Substitutions in a nanobody against a RelE/ParE family toxin

The target is a bacterial type II toxin-antitoxin system toxin of the RelE/ParE family: MELTFSKDALKFLKKLPTKDVKRVQTKILYLLNSVEQSGLVPSGELDIKALEGEWQGFLRMRVGKIRIIFAINSELDELQIHGINFRGNAYKTLSVDHAVALKIRT

The starting nanobody, numbered sequentially along its chain: QVQLVESGGGLVQAGGSLRLSCAASGRISSHYPMGWFRQAPGKEREFVAVVLVFGLSSDYAHSVKGRFTISRDNAKNTVYLQMNSLKPEDTAVYYCAVARYDFDLDSIDYWGQGTQVTVSS

In silico complex, binder last:
């Protein structure tokens, strides 16, 4: 399964303190490995919620004060990180097209 | 299986520099944390440096910060450790490591064979 990042997600990661990047990295890697091994999102172990309305098909993972918007594309075999931001910020408009800025193969 | 091969170790005088390399001989995903630990005689293996996901940032042990620089060539699945201003206390076997999750001693999934670095006074 490939791990992909949007341009906006990468911009946010570049501005985070190292300890926050490490925390986000650990949770994204745990999510990726859990989906690869079981085909299931580990919502019992990670703070994950499915989004509704215009964000249908996206999920949100919280890591402390950081919120990660992602989707799993089974046809492309990708875990797609669409956005990363601080909790309490209003959601920005999400693109249904995920322009990949970084692709990491498994 | 995956093998990690370190190179670039050797004998150097205090104040000198060395560059270590670690290449994966198997296929390892480039999203896995990759970096270095070291072990001095009679001591426990300790963290040195890691490239965090995506090459966006790195982390270092306090004792090497400002002197060592880690970098990664994702296309080659290779990490480099540039070691400057070397001190006798940097003398150790340096191990390349890869983890699928946390880059902590107890959580490492793959270890290299090690390369000896000796810093003479």
């Amino acid at each position: 399964m490939e791990l992909t990042f949007s341009k906006d997600a990468l911009k946010f990661l570049k501005k985070l303190p190292t300890k926050d990047v490490k925390r986000v990295q650990t949770k994204i890697l745990y999510l990726l490995n859990s989906v690869e091994q079981s085909g299931l999102v580990p919502s019992g172990e990670l703070d994950i919620k499915a989004l509704e309305g215009e964000w249908q098909g996206f999920l949100r993972m919280r890591v402390g004060k950081i919120r990660i918007i992602f989707a799993i594309n089974s046809e492309l075999d990708e875990l797609q990180i669409h956005g990363i931001n601080f909790r309490g910020n209003a959601y920005k408009t999400l693109s249904v097209d995920h322009a990949v800025a970084l692709k990491i193969r498994t | 299986q995956v093998q990690l091969v370190e190179s670039g170790g050797g004998l150097v005088q205090a104040g000198g520099s060395l560059r270590l390399s670690c290449a994966a001989s198997g296929r390892i995903s480039s999203h896995y944390p990759m970096g270095w630990f070291r072990q001095a005689p009679g001591k426990e293996r300790e963290f040195v440096a890691v490239v965090l996901v995506f090459g966006l940032s790195s982390d270092y042990a306090h004792s090497v910060k400002g002197r060592f620089t880690i970098s990664r060539d994702n296309a080659k699945n290779t990490v480099y450790l540039q070691m400057n201003s070397l001190k006798p206390e940097d003398t150790a076997v340096y191990y390349c490591a890869v983890a699928r999750y946390d880059f902590d001693l107890d959580s490492i999934d793959y270890w290299g064979q090690g390369t000896q670095v000796t810093v003479s006074s």

All structures and binding outcomes here are computed, not measured.

Relative to the starting template, S29P/L52Y is predicted to bind worse. In the binder, S29 of CDR1 only grazes target I104, R105 and T106, while L52 of CDR2 rests against target V21, K22 and Q25. The variant cannot be placed with confidence. Tyrosine may crowd the leucine's site, or proline may distort CDR1.

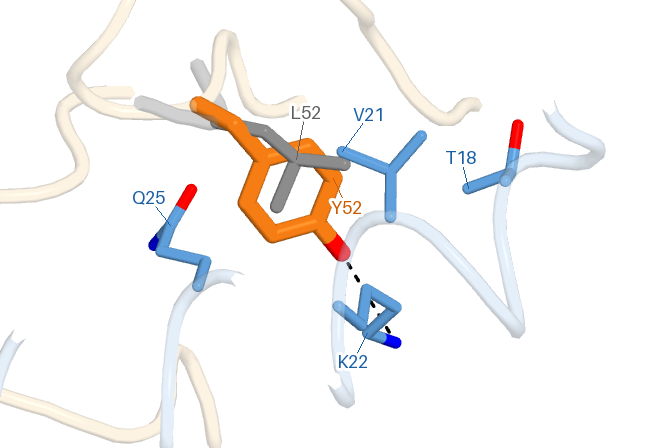
L52Y beside target T18, V21, K22 and Q25, with the old side chain gray, the new one orange and target residues blue. The close-ups each come from a single predicted structure, whose polar contacts are dashed; the text counts only contacts that most of the models share.

After V53I/D59F, the predicted affinity is lower. Both positions lie in CDR2, where V53 contacts target Q25 and hydrogen-bonds to it through the backbone, and D59 lies against target T18 and forms a salt bridge with K22. Phenylalanine cannot keep that charge pair, a plausible cost, although no reliable pose emerges and the isoleucine may also contribute.

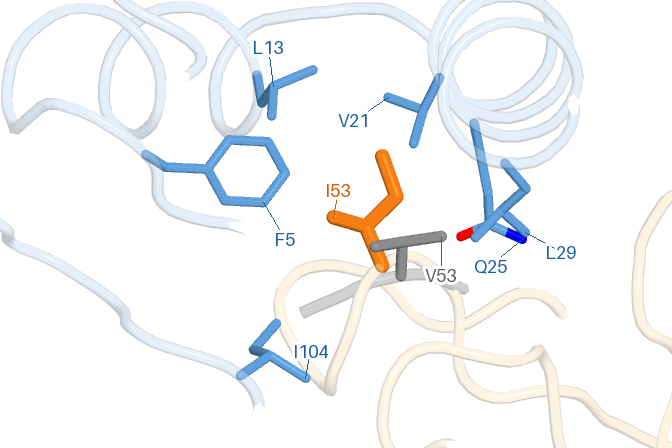
V53I with target F5, L13, V21, Q25, L29 and I104.

With D102G, the binder's modelled hold on the target loosens. D102 in CDR3 hydrogen-bonds to target T26. Glycine removes the side chain and makes the loop more flexible, and either effect could explain why the pose becomes uncertain.

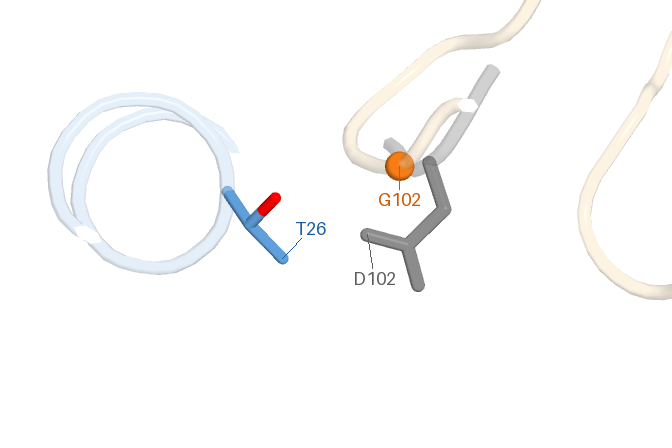
D102G next to target T26.

The S29Y variant is predicted to have impaired binding. The serine scarcely reaches target I104, R105 and T106, and a large ring in its place yields no dependable pose. Such faint contacts do not explain the loss.

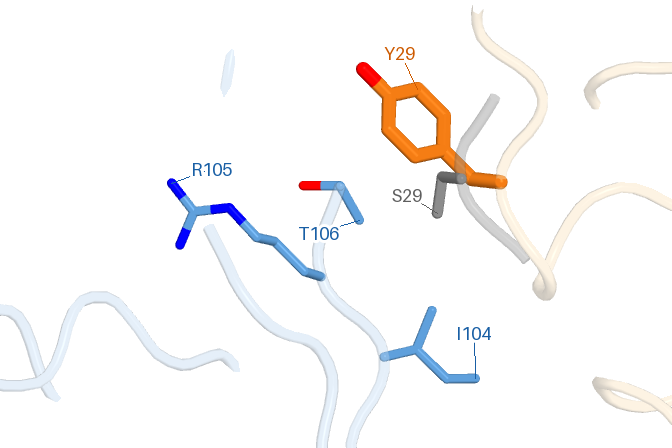
S29Y near target I104, R105 and T106.

V53L/Y101I is a predicted improvement. Leucine keeps the backbone hydrogen bond to target Q25 and also reaches the hydrophobic target L13. In CDR3, Y101 lay against target L29, Y30 and N33, whereas isoleucine sits against T26 and Y30. Aliphatic side chains seem to suit both sites, though their contributions cannot be separated. This variant becomes the template.

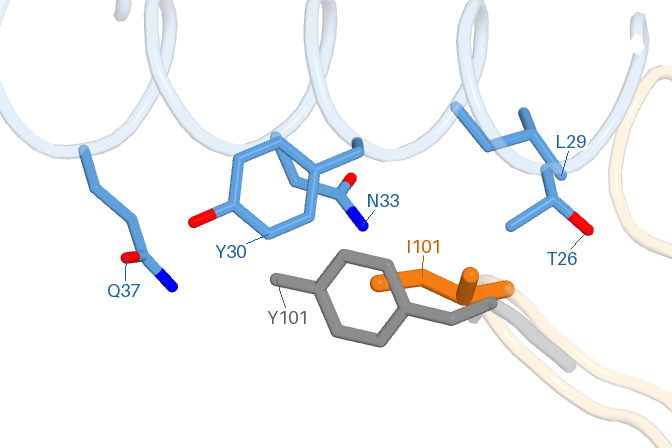
Y101I among target T26, L29, Y30, N33 and Q37.

Against the new template, H31Y/L52Q/L53A loses heavily on predicted affinity. H31 in CDR1 touches target L3, L29 and L32, while the binder's two leucines cover target L13, V21, K22 and Q25. Glutamine makes position 52 polar and alanine shortens position 53, which may strip away hydrophobic contact. With no trustworthy pose, no single substitution can be blamed.

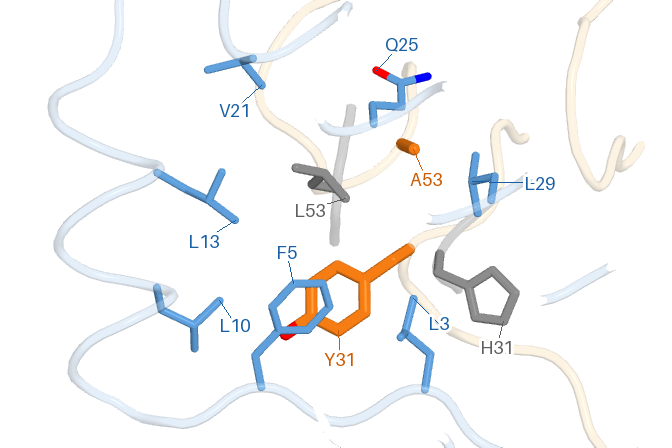
H31Y and L53A with target L3, F5, L10, L13, V21, Q25 and L29.

Relative to the template, L52S/S57T/D59E is expected to bind far worse. Binder L52 and S57 both touch target V21, and D59 pairs with target K22. Threonine adds a methyl group and glutamate keeps the charge on a longer arm, but serine gives up most of the leucine's nonpolar surface. That is a likely cause, though the variant's placement is too uncertain to check.

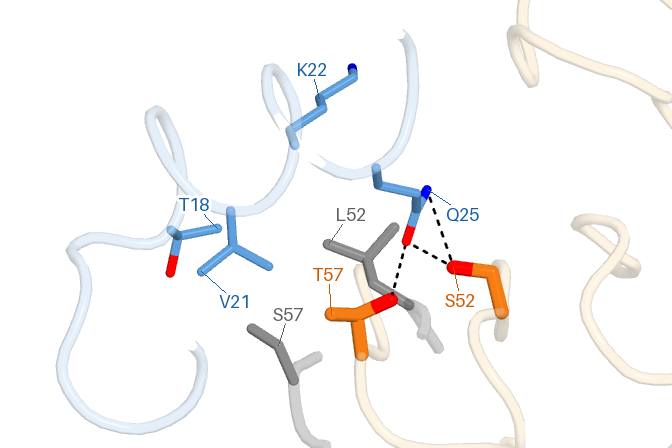
L52S and S57T beside target T18, V21, K22 and Q25.

After I101H, the computed affinity is much lower. The isoleucine nestles against target T26 and Y30, while the histidine variant finds no convincing pose. The starting design accommodates tyrosine here, so histidine's polarity may matter more than its having a ring.

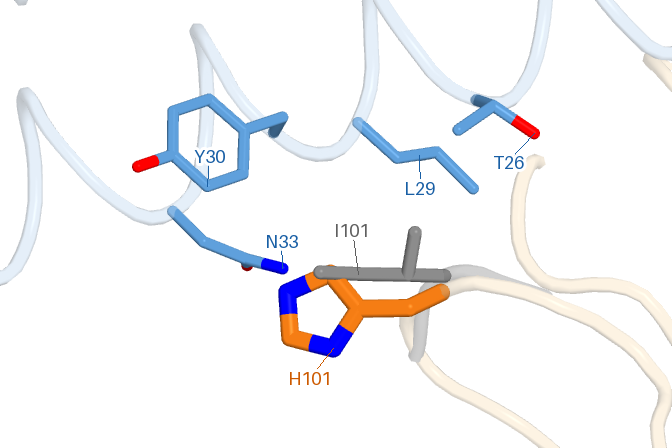
I101H with target T26, L29, Y30 and N33.

With L53P/D59Y/I101K, the predicted hold loosens sharply, and the pose is unresolved. Proline constrains the backbone that bonds to target Q25, tyrosine removes the charge facing target K22, and lysine brings a charge to the spot where isoleucine meets target T26 and Y30. Any of these could be costly.

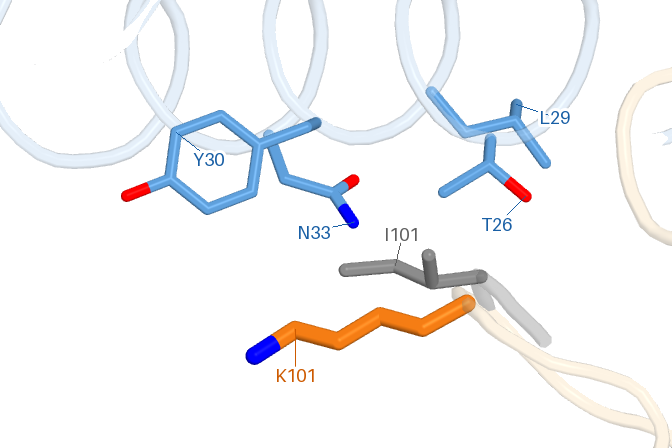
I101K, laid onto the template's pose, with target T26, L29, Y30 and N33.

Predicted binding of the L52Q/S57A/D59T variant is severely impaired. The original residues cover target T18, V21, K22 and Q25, and their replacements give no credible complex. A polar amide in place of leucine and the loss of the salt bridge to target K22 are both reasonable suspects, and alanine also drops the serine's hydroxyl.

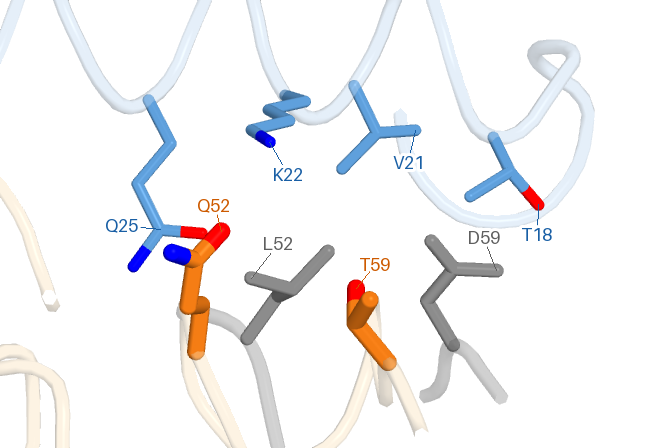
L52Q and D59T beside target T18, V21, K22 and Q25.

F54N/L56R/S58R is a large predicted setback. In CDR2, F54 contacts target F5, L56 contacts target L10 and K14, and S58 just brushes target T18. The new contacts cannot be established, but polar side chains are probably a poor match for F5 and L10, and the arginines may be repelled by this lysine-rich stretch of the target.

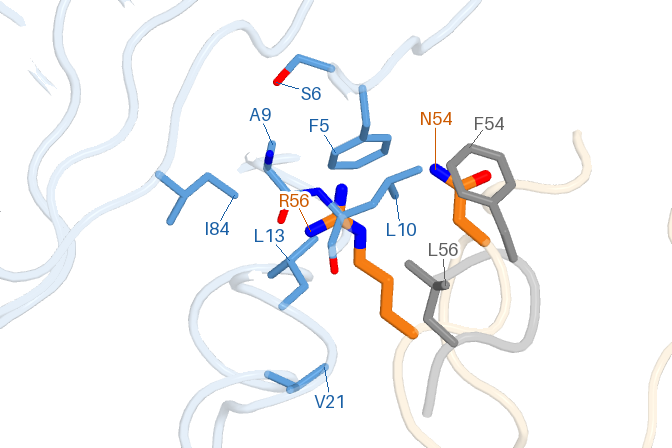
L56R and F54N, laid onto the template's pose, with target F5, S6, A9, L10, L13, V21 and I84.

Against the template, P33N loses by a wide margin on computed affinity. This CDR1 proline lies against target Q25 and L29. Asparagine is more polar and more flexible, so it may sacrifice both contact and loop shape, though no firm pose is available to show which.

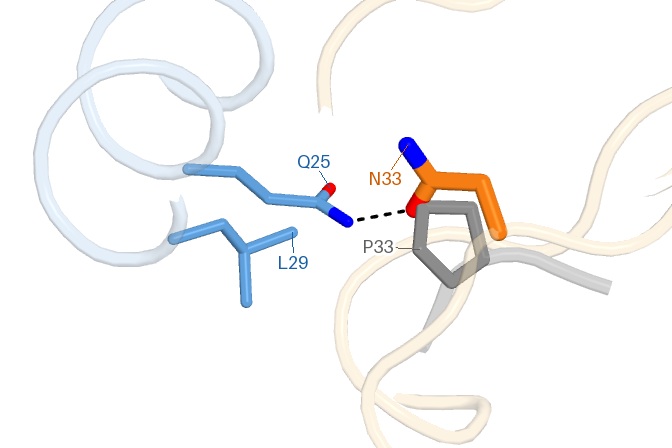
P33N next to target Q25 and L29.

Compared with the template, L56D/D59E/R100N is predicted to bind much worse, with no settled pose. Aspartate at 56 could in principle pair with target K14, but it also puts a charge beside target L10. Glutamate lengthens the partner of target K22, and asparagine replaces a CDR3 arginine that only skims target L29 and N33. Losing the leucine's hydrophobic contact is one possible explanation.

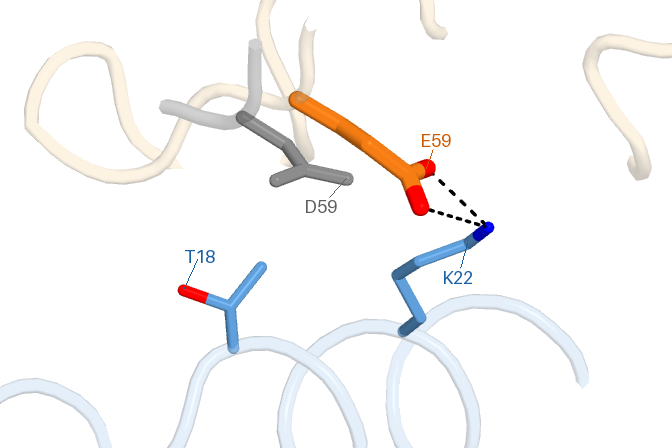
D59E with target T18 and K22.

After H31Y, the predicted affinity is much higher. Tyrosine keeps the histidine's contacts with target L3, L29 and L32 and adds hydrogen bonds to target E2 and the backbone of L3. Its longer ring apparently covers the leucines while carrying a hydroxyl to polar partners beyond them.

The rest of the interface shifts too. Binder F54 gains target L10, S57 hydrogen-bonds to target T18, I101 trades target T26 for N33, and P33 loses target L29. The earlier failure of H31Y/L52Q/L53A now points to the substitutions at 52 and 53. H31Y joins the template.

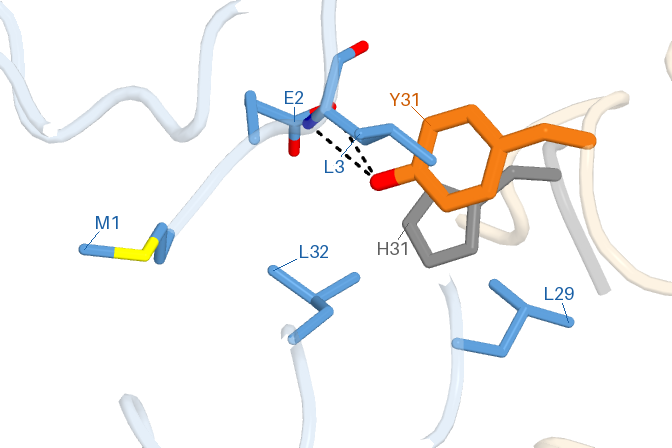
H31Y with target M1, E2, L3, L29 and L32.

With F54Y/L56I/D102Q, the modelled hold tightens. Y54 keeps the phenylalanine's contacts with target F5 and L10, and I56 touches target L13 as well as K14, while binder L53 moves from target L13 to F5. Q102 rests against target T26 without the aspartate's hydrogen bond, so that bond appears dispensable, and the earlier glycine may have suffered from lost contact or added flexibility. No one substitution can take the credit, and all three are carried forward.

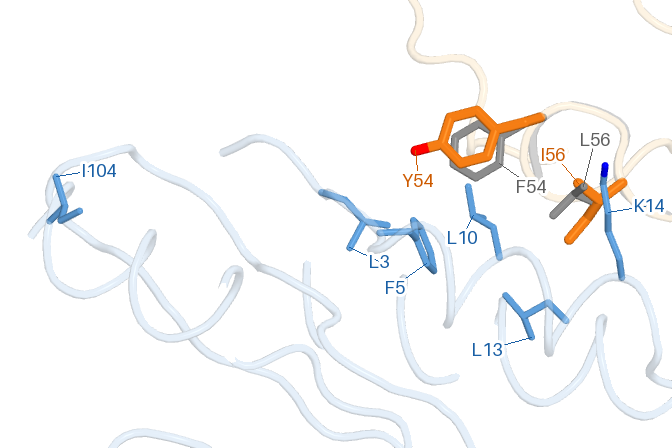
F54Y and L56I among target L3, F5, L10, L13, K14 and I104.

The Y31K variant is predicted to have greatly impaired binding. Lysine still touches target L3 and L32 but loses L29 and the hydrogen bond to the L3 backbone. Binder Y54 picks up that bond but leaves target L10, and binder S58 loses its backbone hydrogen bond to target T18. A flexible, charged chain seems a poor replacement for a ring among these leucines, and the template stays unchanged.

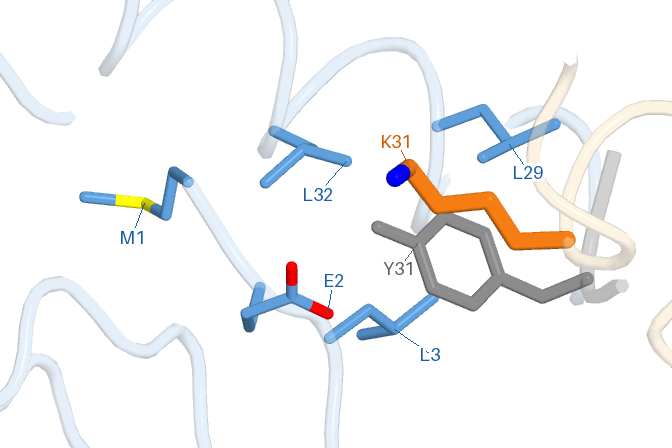
Y31K with target M1, E2, L3, L29 and L32.

The best design carries H31Y/V53L/F54Y/L56I/Y101I/D102Q. It has a confidently modelled interface and is predicted to bind far better than the starting nanobody.

Its sequence is: QVQLVESGGGLVQAGGSLRLSCAASGRISSYYPMGWFRQAPGKEREFVAVVLLYGISSDYAHSVKGRFTISRDNAKNTVYLQMNSLKPEDTAVYYCAVARIQFDLDSIDYWGQGTQVTVSS

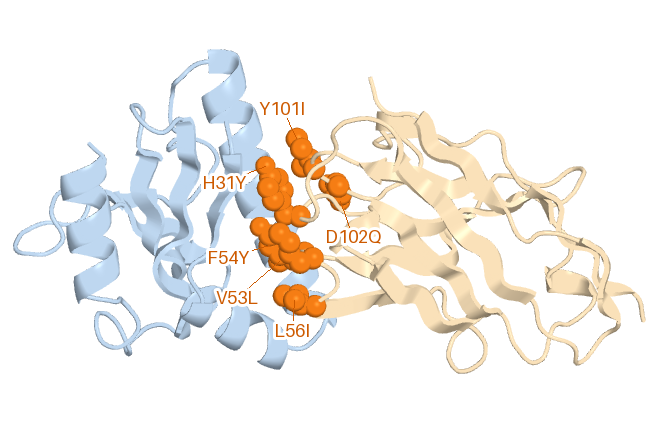
The final complex, with the target pale blue, the binder pale orange and side chains that differ from the start as orange spheres.

The predictions favor a binder that covers the hydrophobic residues of the target's N-terminal strand and helices, with polar contacts alongside. The clearest preference is for tyrosine at binder position 31, lying on target L3, L29 and L32 and bonding to the L3 backbone. Single substitutions also favor proline at 33, against target Q25, and isoleucine over histidine at 101, against target Y30.

In CDR2, where the evidence comes from combined substitutions, the predictions favor leucines at 52 and 53 around target Q25, an aromatic ring at 54 on target F5 and L10, and an aliphatic residue at 56 by target L13 and K14. The final model is further secured by hydrogen bonds from S57 and S58 to target T18, and by salt bridges from D59 to target K22 and from R100 to target E36. Position 102 appears to need a side chain that reaches target T26.

The predictions argue against lysine at 31, tyrosine at 29, glycine at 102, and small or strongly polar replacements at the hydrophobic positions. Every variant that replaces D59 also fares worse, although each carries other substitutions, so keeping that aspartate is the cautious choice.